# Mutating a minibinder against the exodeoxyribonuclease 7 small subunit

The target is the exodeoxyribonuclease 7 small subunit from Alphaproteobacteria.

Target sequence: MPRDDSSDIPADIRTMTFERALEDLEEIVRRLESGEVSLEESIATYTRGTQLKRHCEAKLESAREQVERIELRGGTVTAVPIQPD

Starting minibinder, 94 residues: ALRRRSSRSRALELLVKLRAILKEMDSMRGEVETFFASIDPRPDAPSSEDDDDDAASIRRTYSRWVKVAELMLRIMYAIFDHLFPKMQRVLRDA

Predicted structure:
């Protein structure tokens, strides 16, 4: 079932590969963990992080669907993916 | 022409956003814990040799989901641990 959250994502993020978006998330983590970012910048940086997370999840959604189809075909117990509310 | 806004009003707005992040952090932690419970968490266990391609693809996909969730939790903790005291000081000084 498609999530429509990707329509709110900035265009520069929507064109990213999963690996590039993940690298950007890692950079955000390092910046925030350093403590060098102001509170207002941290809130804006968090917002960009949520947009990157949504993009990563959208890229993984079709892969998750394919993984579930493979497990049903093989007759194995299906792994339960994380589904954010 | 407004020369400046109330420092208290700005701090309260930021506090609301930070508290929303805290609620999201708690939800994300629960999702990560549920995801780990749904995967066989055998650390250092060797991969099955019989189902290499499909099993590896499944494990890689779930590992990537967990990594994304973990990074978001680290972002939320960093904001709370490093910046929340600064926000409280702004409110106190306003």
């Amino acid at each position: 079932m498609p999530r429509d959250d990707s329509s709110d994502i900035p265009a520069d993020i929507r064109t990213m590969t999963f690996e590039r978006a993940l690298e950007d998330l890692e950079e955000i983590v390092r910046r925030l963990e350093s403590g060098e970012v102001s509170l207002e910048e941290s809130i804006a940086t968090y917002t960009r992080g949520t947009q990157l997370k949504r993009h990563c999840e959208a890229k993984l959604e079709s892969a998750r669907e394919q993984v579930e189809r493979i497990e049903l075909r093989g007759g194995t117990v299906t792994a339960v993916p994380i589904q954010p509310d | 022409a407004l020369r400046r806004r109330s420092s208290r009003s700005r701090a309260l707005e930021l506090l609301v956003k930070l508290r929303a992040i805290l609620k999201e952090m708690d939800s994300m932690r629960g999702e990560v814990e549920t995801f780990f419970a749904s995967i066989d968490p055998r650390p250092d266990a060797p991969s099955s040799e019989d189902d290499d391609d499909d099993a590896a693809s499944i494990r890689r996909t779930y590992s990537r989901w967990v990594k994304v969730a973990e990074l978001m939790l680290r972002i939320m903790y960093a904001i709370f641990d490093h910046l929340f005291p600064k926000m409280q000081r702004v409110l106190r000084d306003a």

All structures and binding changes here are computational predictions, not measurements.

## Round 1: R64V

Consider R64V. Relative to the starting sequence, predicted affinity is lowered. On helix 2, binder R64 lies against target F18 and L60 and forms a salt bridge with target E19. The valine variant cannot be placed reliably, so its contacts are unknown. A short, β-branched side chain may fail to reach the hydrophobic pair, and it also suits a helix less well. The starting design remains the parent sequence.

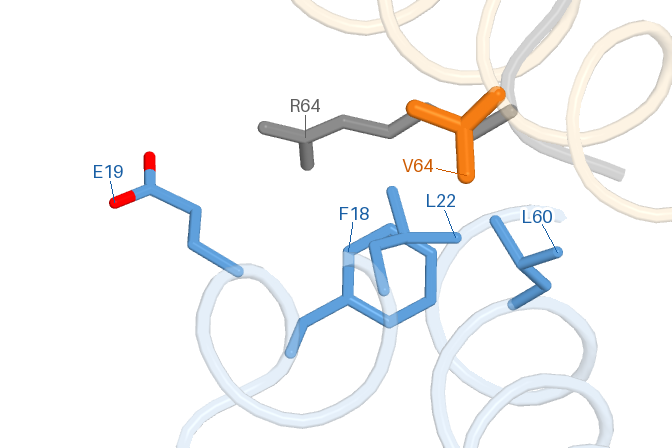
R64V near target F18, E19, L22 and L60, with the old side chain in gray, the new one in orange and target residues in blue. Each close-up shows one of several predicted models, with close polar atoms joined by dashes; the discussion ignores those that don't recur across predictions.

## Round 2: M28Q

For the M28Q variant, predicted affinity holds about steady. Binder M28, on helix 1, touches target K53, whereas the more polar glutamine finds no lasting partner. That contact appears to contribute little, and the parent sequence keeps M28.

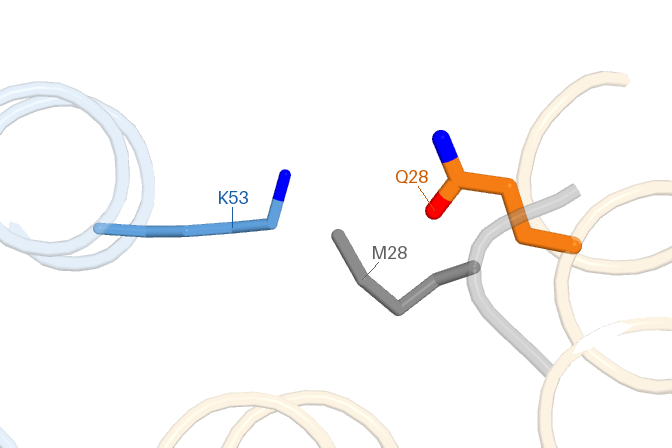
M28Q beside target K53.

## Round 3: L71N

The affinity prediction for L71N is a decline from the parent sequence. Binder L71 sits midway along helix 2, against target L22, E26 and V29. With asparagine, the model settles on no dependable arrangement of the complex. A shorter, polar side chain probably cannot replace leucine's fit against this largely nonpolar patch. L71 stays.

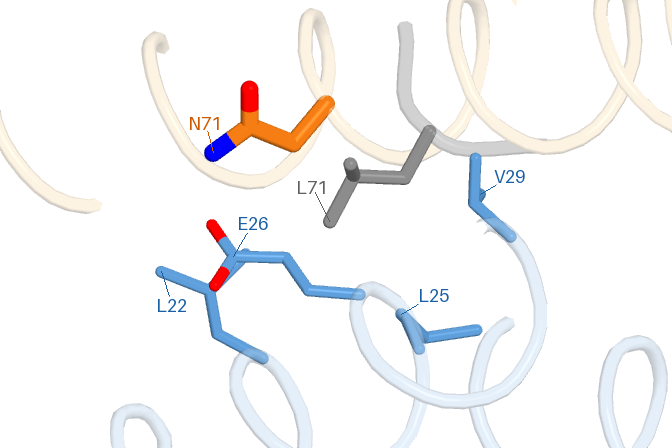
L71N with target L22, L25, E26 and V29.

## Round 4: F35M

F35M in the binder is expected to leave affinity essentially intact. Neither side chain at this helix 1 position holds a steady contact with the target in this round. Elsewhere, binder L71 picks up target L25, without evident benefit. The mutation is not carried forward.

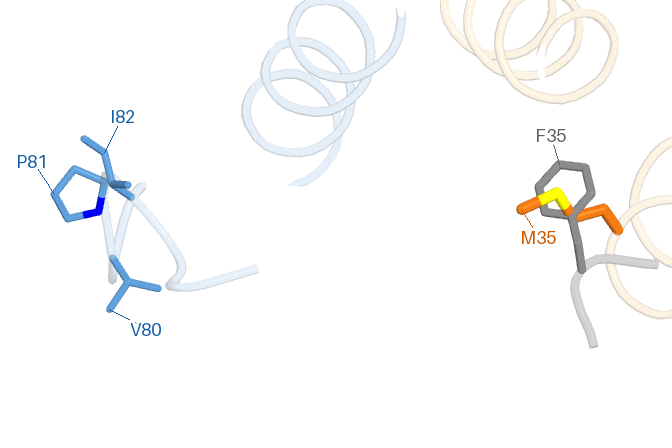
F35M with target V80, P81 and I82.

## Round 5: A78D

For A78D, the model expects binding to fall. Binder A78, on helix 2, rests its methyl group against target L32 and E33. The variant's position on the target is uncertain, but aspartate plausibly crowds a close approach between the helices while bringing a negative charge near target E33. Alanine is retained.

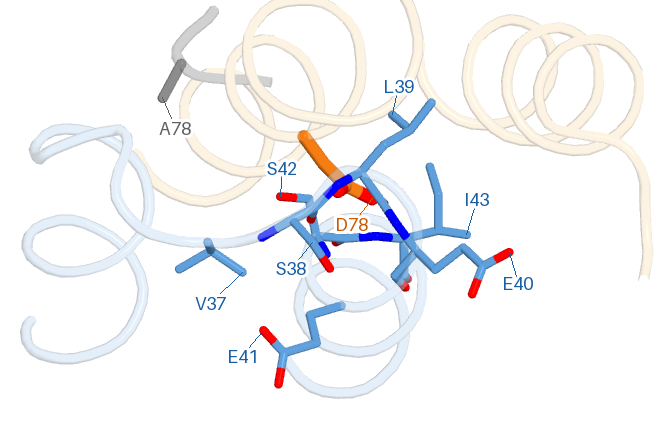
A78D, with the variant laid onto the earlier design's pose and target residues V37 through I43 drawn.

## Round 6: R64L

Consider R64L. Relative to the parent sequence, computed affinity is neither clearly raised nor lowered. Leucine keeps arginine's packing against target F18 and L60 but gives up the salt bridge to target E19. Set beside R64V, this suggests that reach and helix compatibility matter more here than charge. The parent sequence keeps R64.

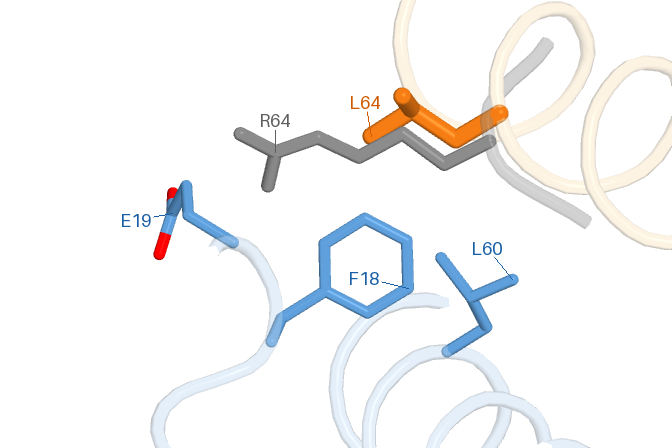
R64L beside target F18, E19 and L60.

## Round 7: W65K

For the W65K variant, predicted affinity improves. Binder W65, on helix 2, packs against target L60 and target R64. Lysine keeps the L60 contact, presumably through its methylene groups, but puts its positive charge close to that target arginine. Binder L71 also gains target L25, as it did without benefit in round 4.

These contacts do not readily explain the gain, though removing the bulky indole may let the helices settle together. W65K enters the parent sequence.

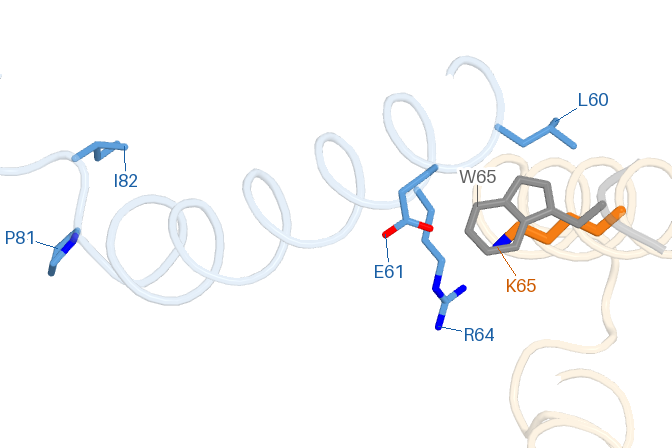
W65K among target L60, E61, R64, P81 and I82.

## Round 8: M87K

The affinity prediction for M87K shows no real departure from the parent sequence. Binder M87, late in helix 2, only grazes target L39, and lysine makes no persistent contact. Among the shifts elsewhere, target Y46 trades binder I75 for binder M72, and binder H82 loses its hydrogen bond to the backbone of target E33. Position 87 seems peripheral, and the mutation is set aside.

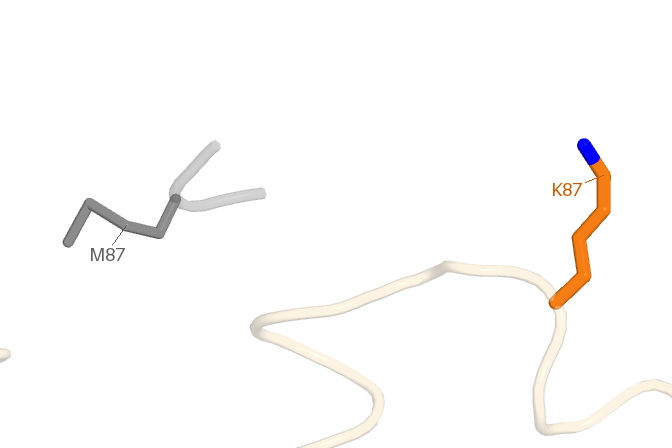
M87K, with the old binder laid onto the new pose and no target residue close enough to draw.

## Round 9: R10L

R10L in the binder is expected to lower affinity. Binder R10, on helix 1, has no stable target partner, and leucine merely brushes target E40. Farther away, the salt bridge from binder K67 to target E26 disappears, as does the hydrogen bond from binder K86 to the backbone of target V37. Binder D54 also approaches the like charge of target E71. The cost may therefore be indirect. R10 stays.

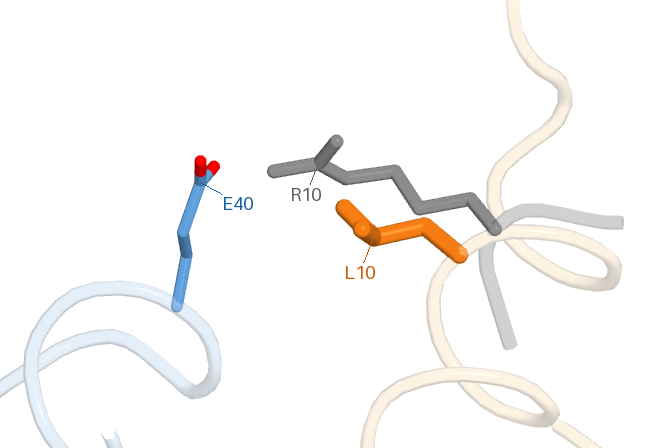
R10L near target E40, with the old binder laid onto the new pose.

## Round 10: R74Q

For R74Q, the model expects binding to fall sharply. Binder R74, on helix 2, lies across target V29 and pairs its charge with target E33. No trustworthy pose emerges for the variant. Glutamine is shorter and neutral, so the loss suggests that this acidic stretch of the target favors a long, positive side chain. R74 is kept.

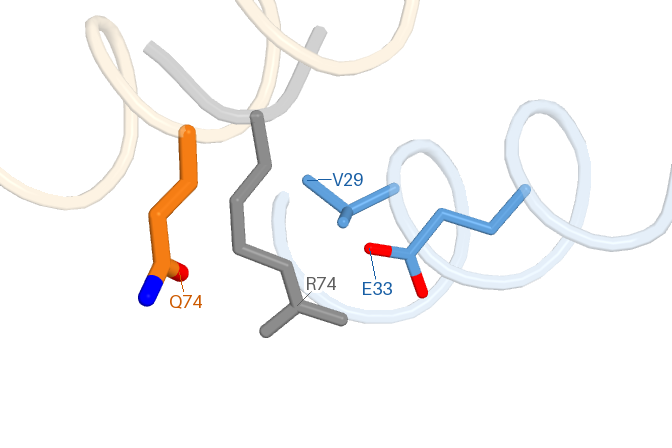
R74Q beside target V29 and E33.

## Round 11: H82R

Consider H82R. Relative to the parent sequence, modelled affinity is lowered. Binder H82, on helix 2, touches target E33 and G35 and hydrogen-bonds to the E33 backbone, where a target helix gives way to a loop. Arginine keeps G35 but bonds to the backbone of target V37 instead.

Binder M72 and K86 gain packing, while binder L14 and L83 lose some and the salt bridge from binder K67 to target E26 breaks. The compact ring probably fits this corner better, and H82 remains.

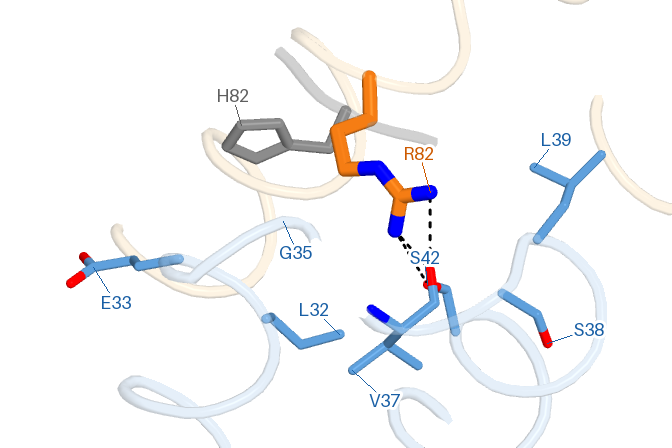
H82R with target L32, E33, G35, V37 and their neighbors.

## Round 12: I75F

For the I75F variant, predicted affinity improves greatly. Binder I75, on helix 2, contacts target I28, V29, L32 and Y46. Phenylalanine keeps the last three and reaches target G49 in place of I28. Glycine has no side chain, so it likely leaves a hollow that the larger ring can fill.

Elsewhere, binder E24 gains packing against target Y46, and binder F35 and V68 meet target L60 as binder R64 leaves it. Contacts from binder L14 to target E40 and binder V68 to target C56 also lapse. I75F joins W65K in the parent sequence.

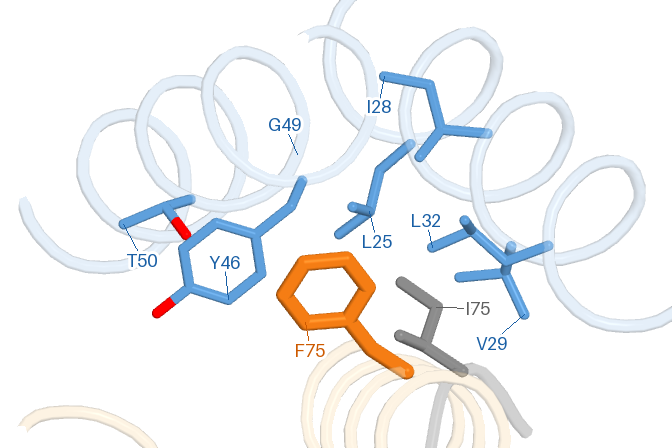
I75F among target L25, I28, V29, L32, Y46, G49 and T50.

## Round 13: L83V

The affinity prediction for L83V is a decline from the parent sequence. Binder L83, on helix 2, now leans on target Y46, whereas valine touches target S42 instead. Exchanging an aromatic partner for a small polar one probably buries less hydrophobic surface. L83 stays.

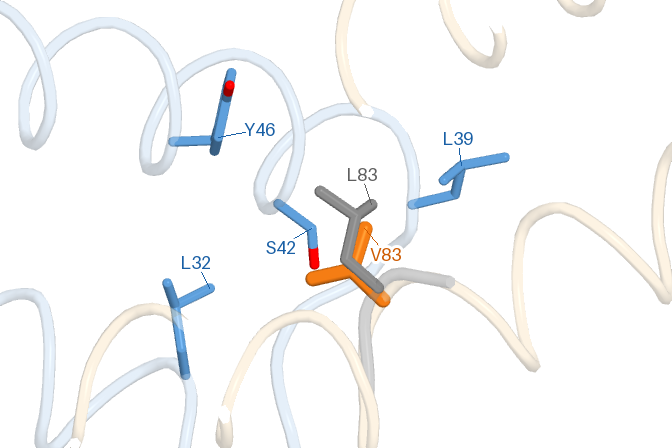
L83V with target L32, L39, S42 and Y46.

## Round 14: L71Y

L71Y in the binder is expected to lower affinity substantially. Tyrosine keeps leucine's contacts with target L22, L25 and E26 and adds a hydrogen bond to E26. Binder F75 gains target I28, while binder K67 loses its salt bridge to target E26.

The contacts alone do not account for so large a drop. Together with L71N, it suggests a site that favors leucine's size and nonpolar shape, which an extra hydrogen bond cannot replace. The mutation is dropped.

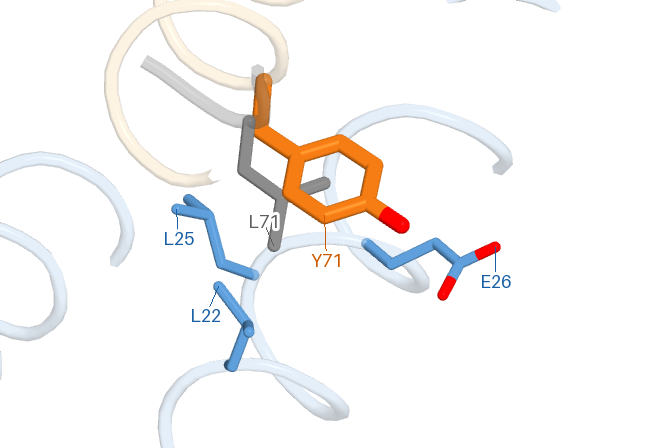
L71Y beside target L22, L25 and E26.

## Round 15: I79V

For I79V, the model expects binding to rise. Both side chains at this helix 2 position touch target Y46. One turn away, binder F75 gains target I28, so trimming a carbon may give the ring room to seat itself, although that contact also appeared with L71Y. The salt bridge from binder K67 to target E26 is lost here too, which argues against blaming earlier declines on it alone. I79V is carried forward with W65K and I75F.

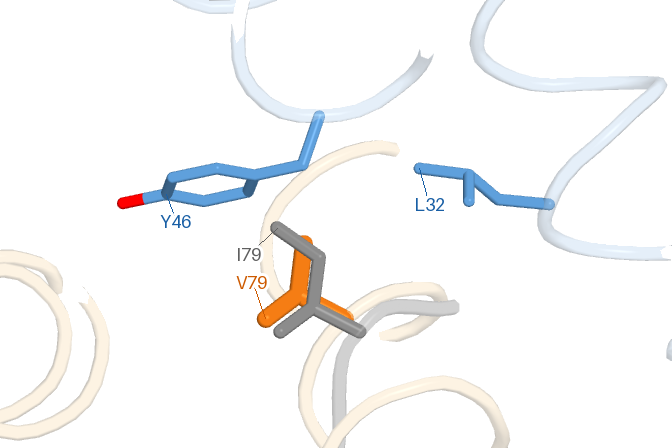
I79V beside target L32 and Y46.

## Round 16: I58T

Consider I58T. Relative to the parent sequence, predicted affinity is lowered. Binder I58, early in helix 2, meets target V67, while the smaller, more polar threonine holds no lasting contact. Binder D54 also loses target I70, suggesting that this end of the interface loosens. A new salt bridge between binder E24 and target R54 apparently fails to compensate. I58 is retained.

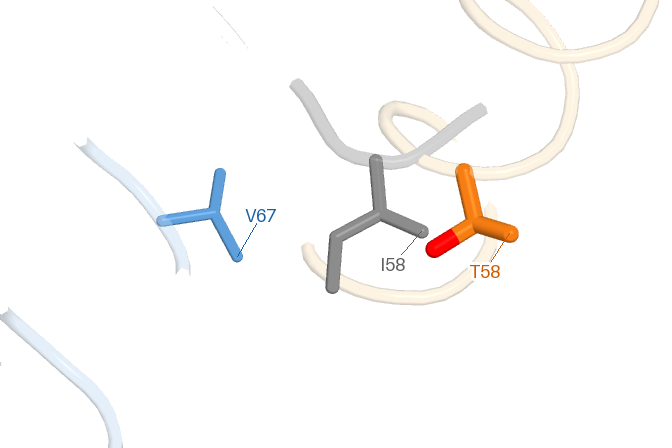
I58T beside target V67.

## Round 17: F75I

For the F75I variant, computed affinity declines steeply. Isoleucine still touches target I28, V29, L32 and Y46 but no longer reaches target G49. Among other shifts, target E26 switches its salt bridge from binder R74 to binder K67, and binder H82 loses target L32. This reversal of round 12 supports the idea that the ring fills space isoleucine cannot, with either isoleucine or valine at binder position 79. F75 stays.

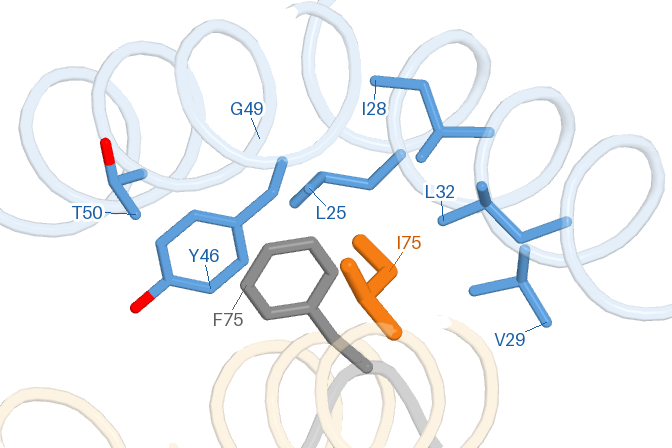
F75I among target L25, I28, V29, L32, Y46, G49 and T50.

## Round 18: A78L

The affinity prediction for A78L is a large decline from the parent sequence. Binder A78 still sits against target L32 and E33, and the leucine variant yields no reliable complex to inspect. Since both a charged and a hydrophobic replacement fare poorly, limited room is the simplest inference. The parent sequence keeps alanine.

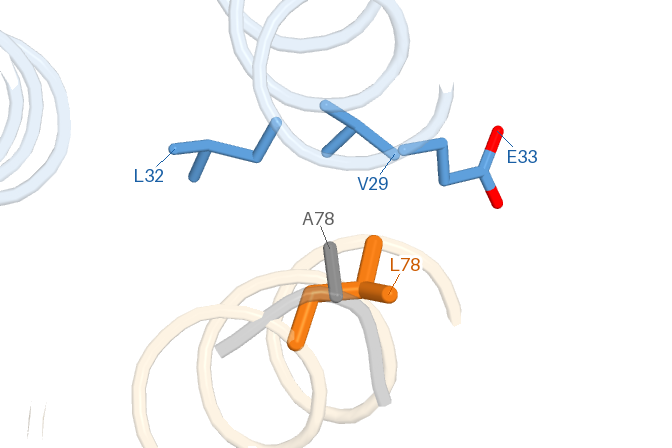
A78L with target V29, L32 and E33.

## Round 19: K86H

K86H in the binder is expected to lower affinity sharply. Binder K86, late in helix 2, lies against target L39 and hydrogen-bonds to the backbone of target V37. Histidine keeps only the L39 contact. Binder H82 then leaves target E33 to bond with target S42 and the V37 backbone, and binder L83 loses target Y46. Lysine's reach probably secures the loop while letting its neighbors keep their own partners. K86 is retained.

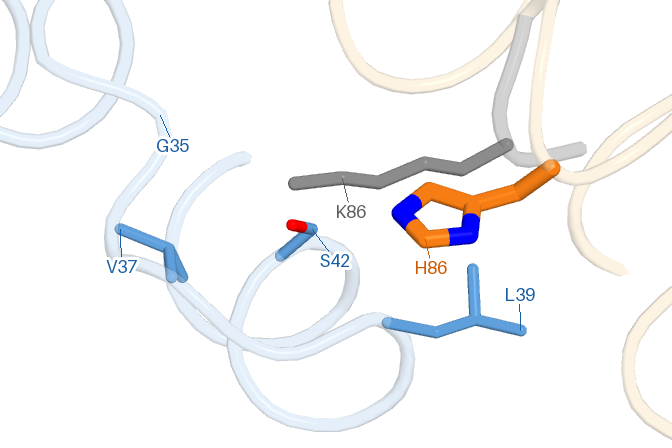
K86H with target G35, V37, L39 and S42.

## The resulting design: W65K, I75F and I79V

The best design carries W65K, I75F and I79V. It is predicted to bind far better than the starting sequence, and its interface is modelled with confidence.

Final sequence: ALRRRSSRSRALELLVKLRAILKEMDSMRGEVETFFASIDPRPDAPSSEDDDDDAASIRRTYSRKVKVAELMLRFMYAVFDHLFPKMQRVLRDA

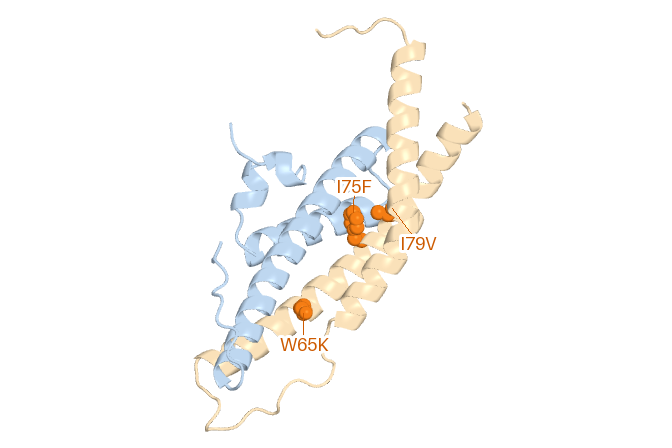
The whole final complex, with the target in pale blue, the binder in pale orange and the side chains changed by W65K, I75F and I79V as orange spheres.

## What this target wants from a binder

The predictions favor a closely fitted hydrophobic center on binder helix 2. Position 75 does best with an aromatic ring spanning target I28, V29, L32, Y46 and G49. Around it, the preferred binder residues are leucine at 71, a small alanine at 78, valine over isoleucine at 79, and leucine at 83 to reach target Y46. Binder I21 and E24 on helix 1 meet the same tyrosine, though neither is tested by mutation.

Beside this center, the model favors specific polar contacts: binder R74 paired with target E26 and E33, binder H82 bonded to the backbone of target E33, and binder K86 reaching the backbone of target V37. Toward the other end, it prefers a hydrophobic binder I58 against target V67, arginine or leucine at 64 against target F18, and lysine over tryptophan at 65. Binder positions 28, 35 and 87 each tolerate the one substitution tried.

The predictions argue against enlarging binder A78, placing polar or bulky residues at 71, neutralizing R74, lengthening H82, or shortening the side chains at 58, 75, 83 and 86. They also disfavor valine at 64 and leucine at 10, even though binder R10 has no steady target contact. Across these rounds, side chains that fit the available space appear to matter more than an added hydrogen bond or salt bridge.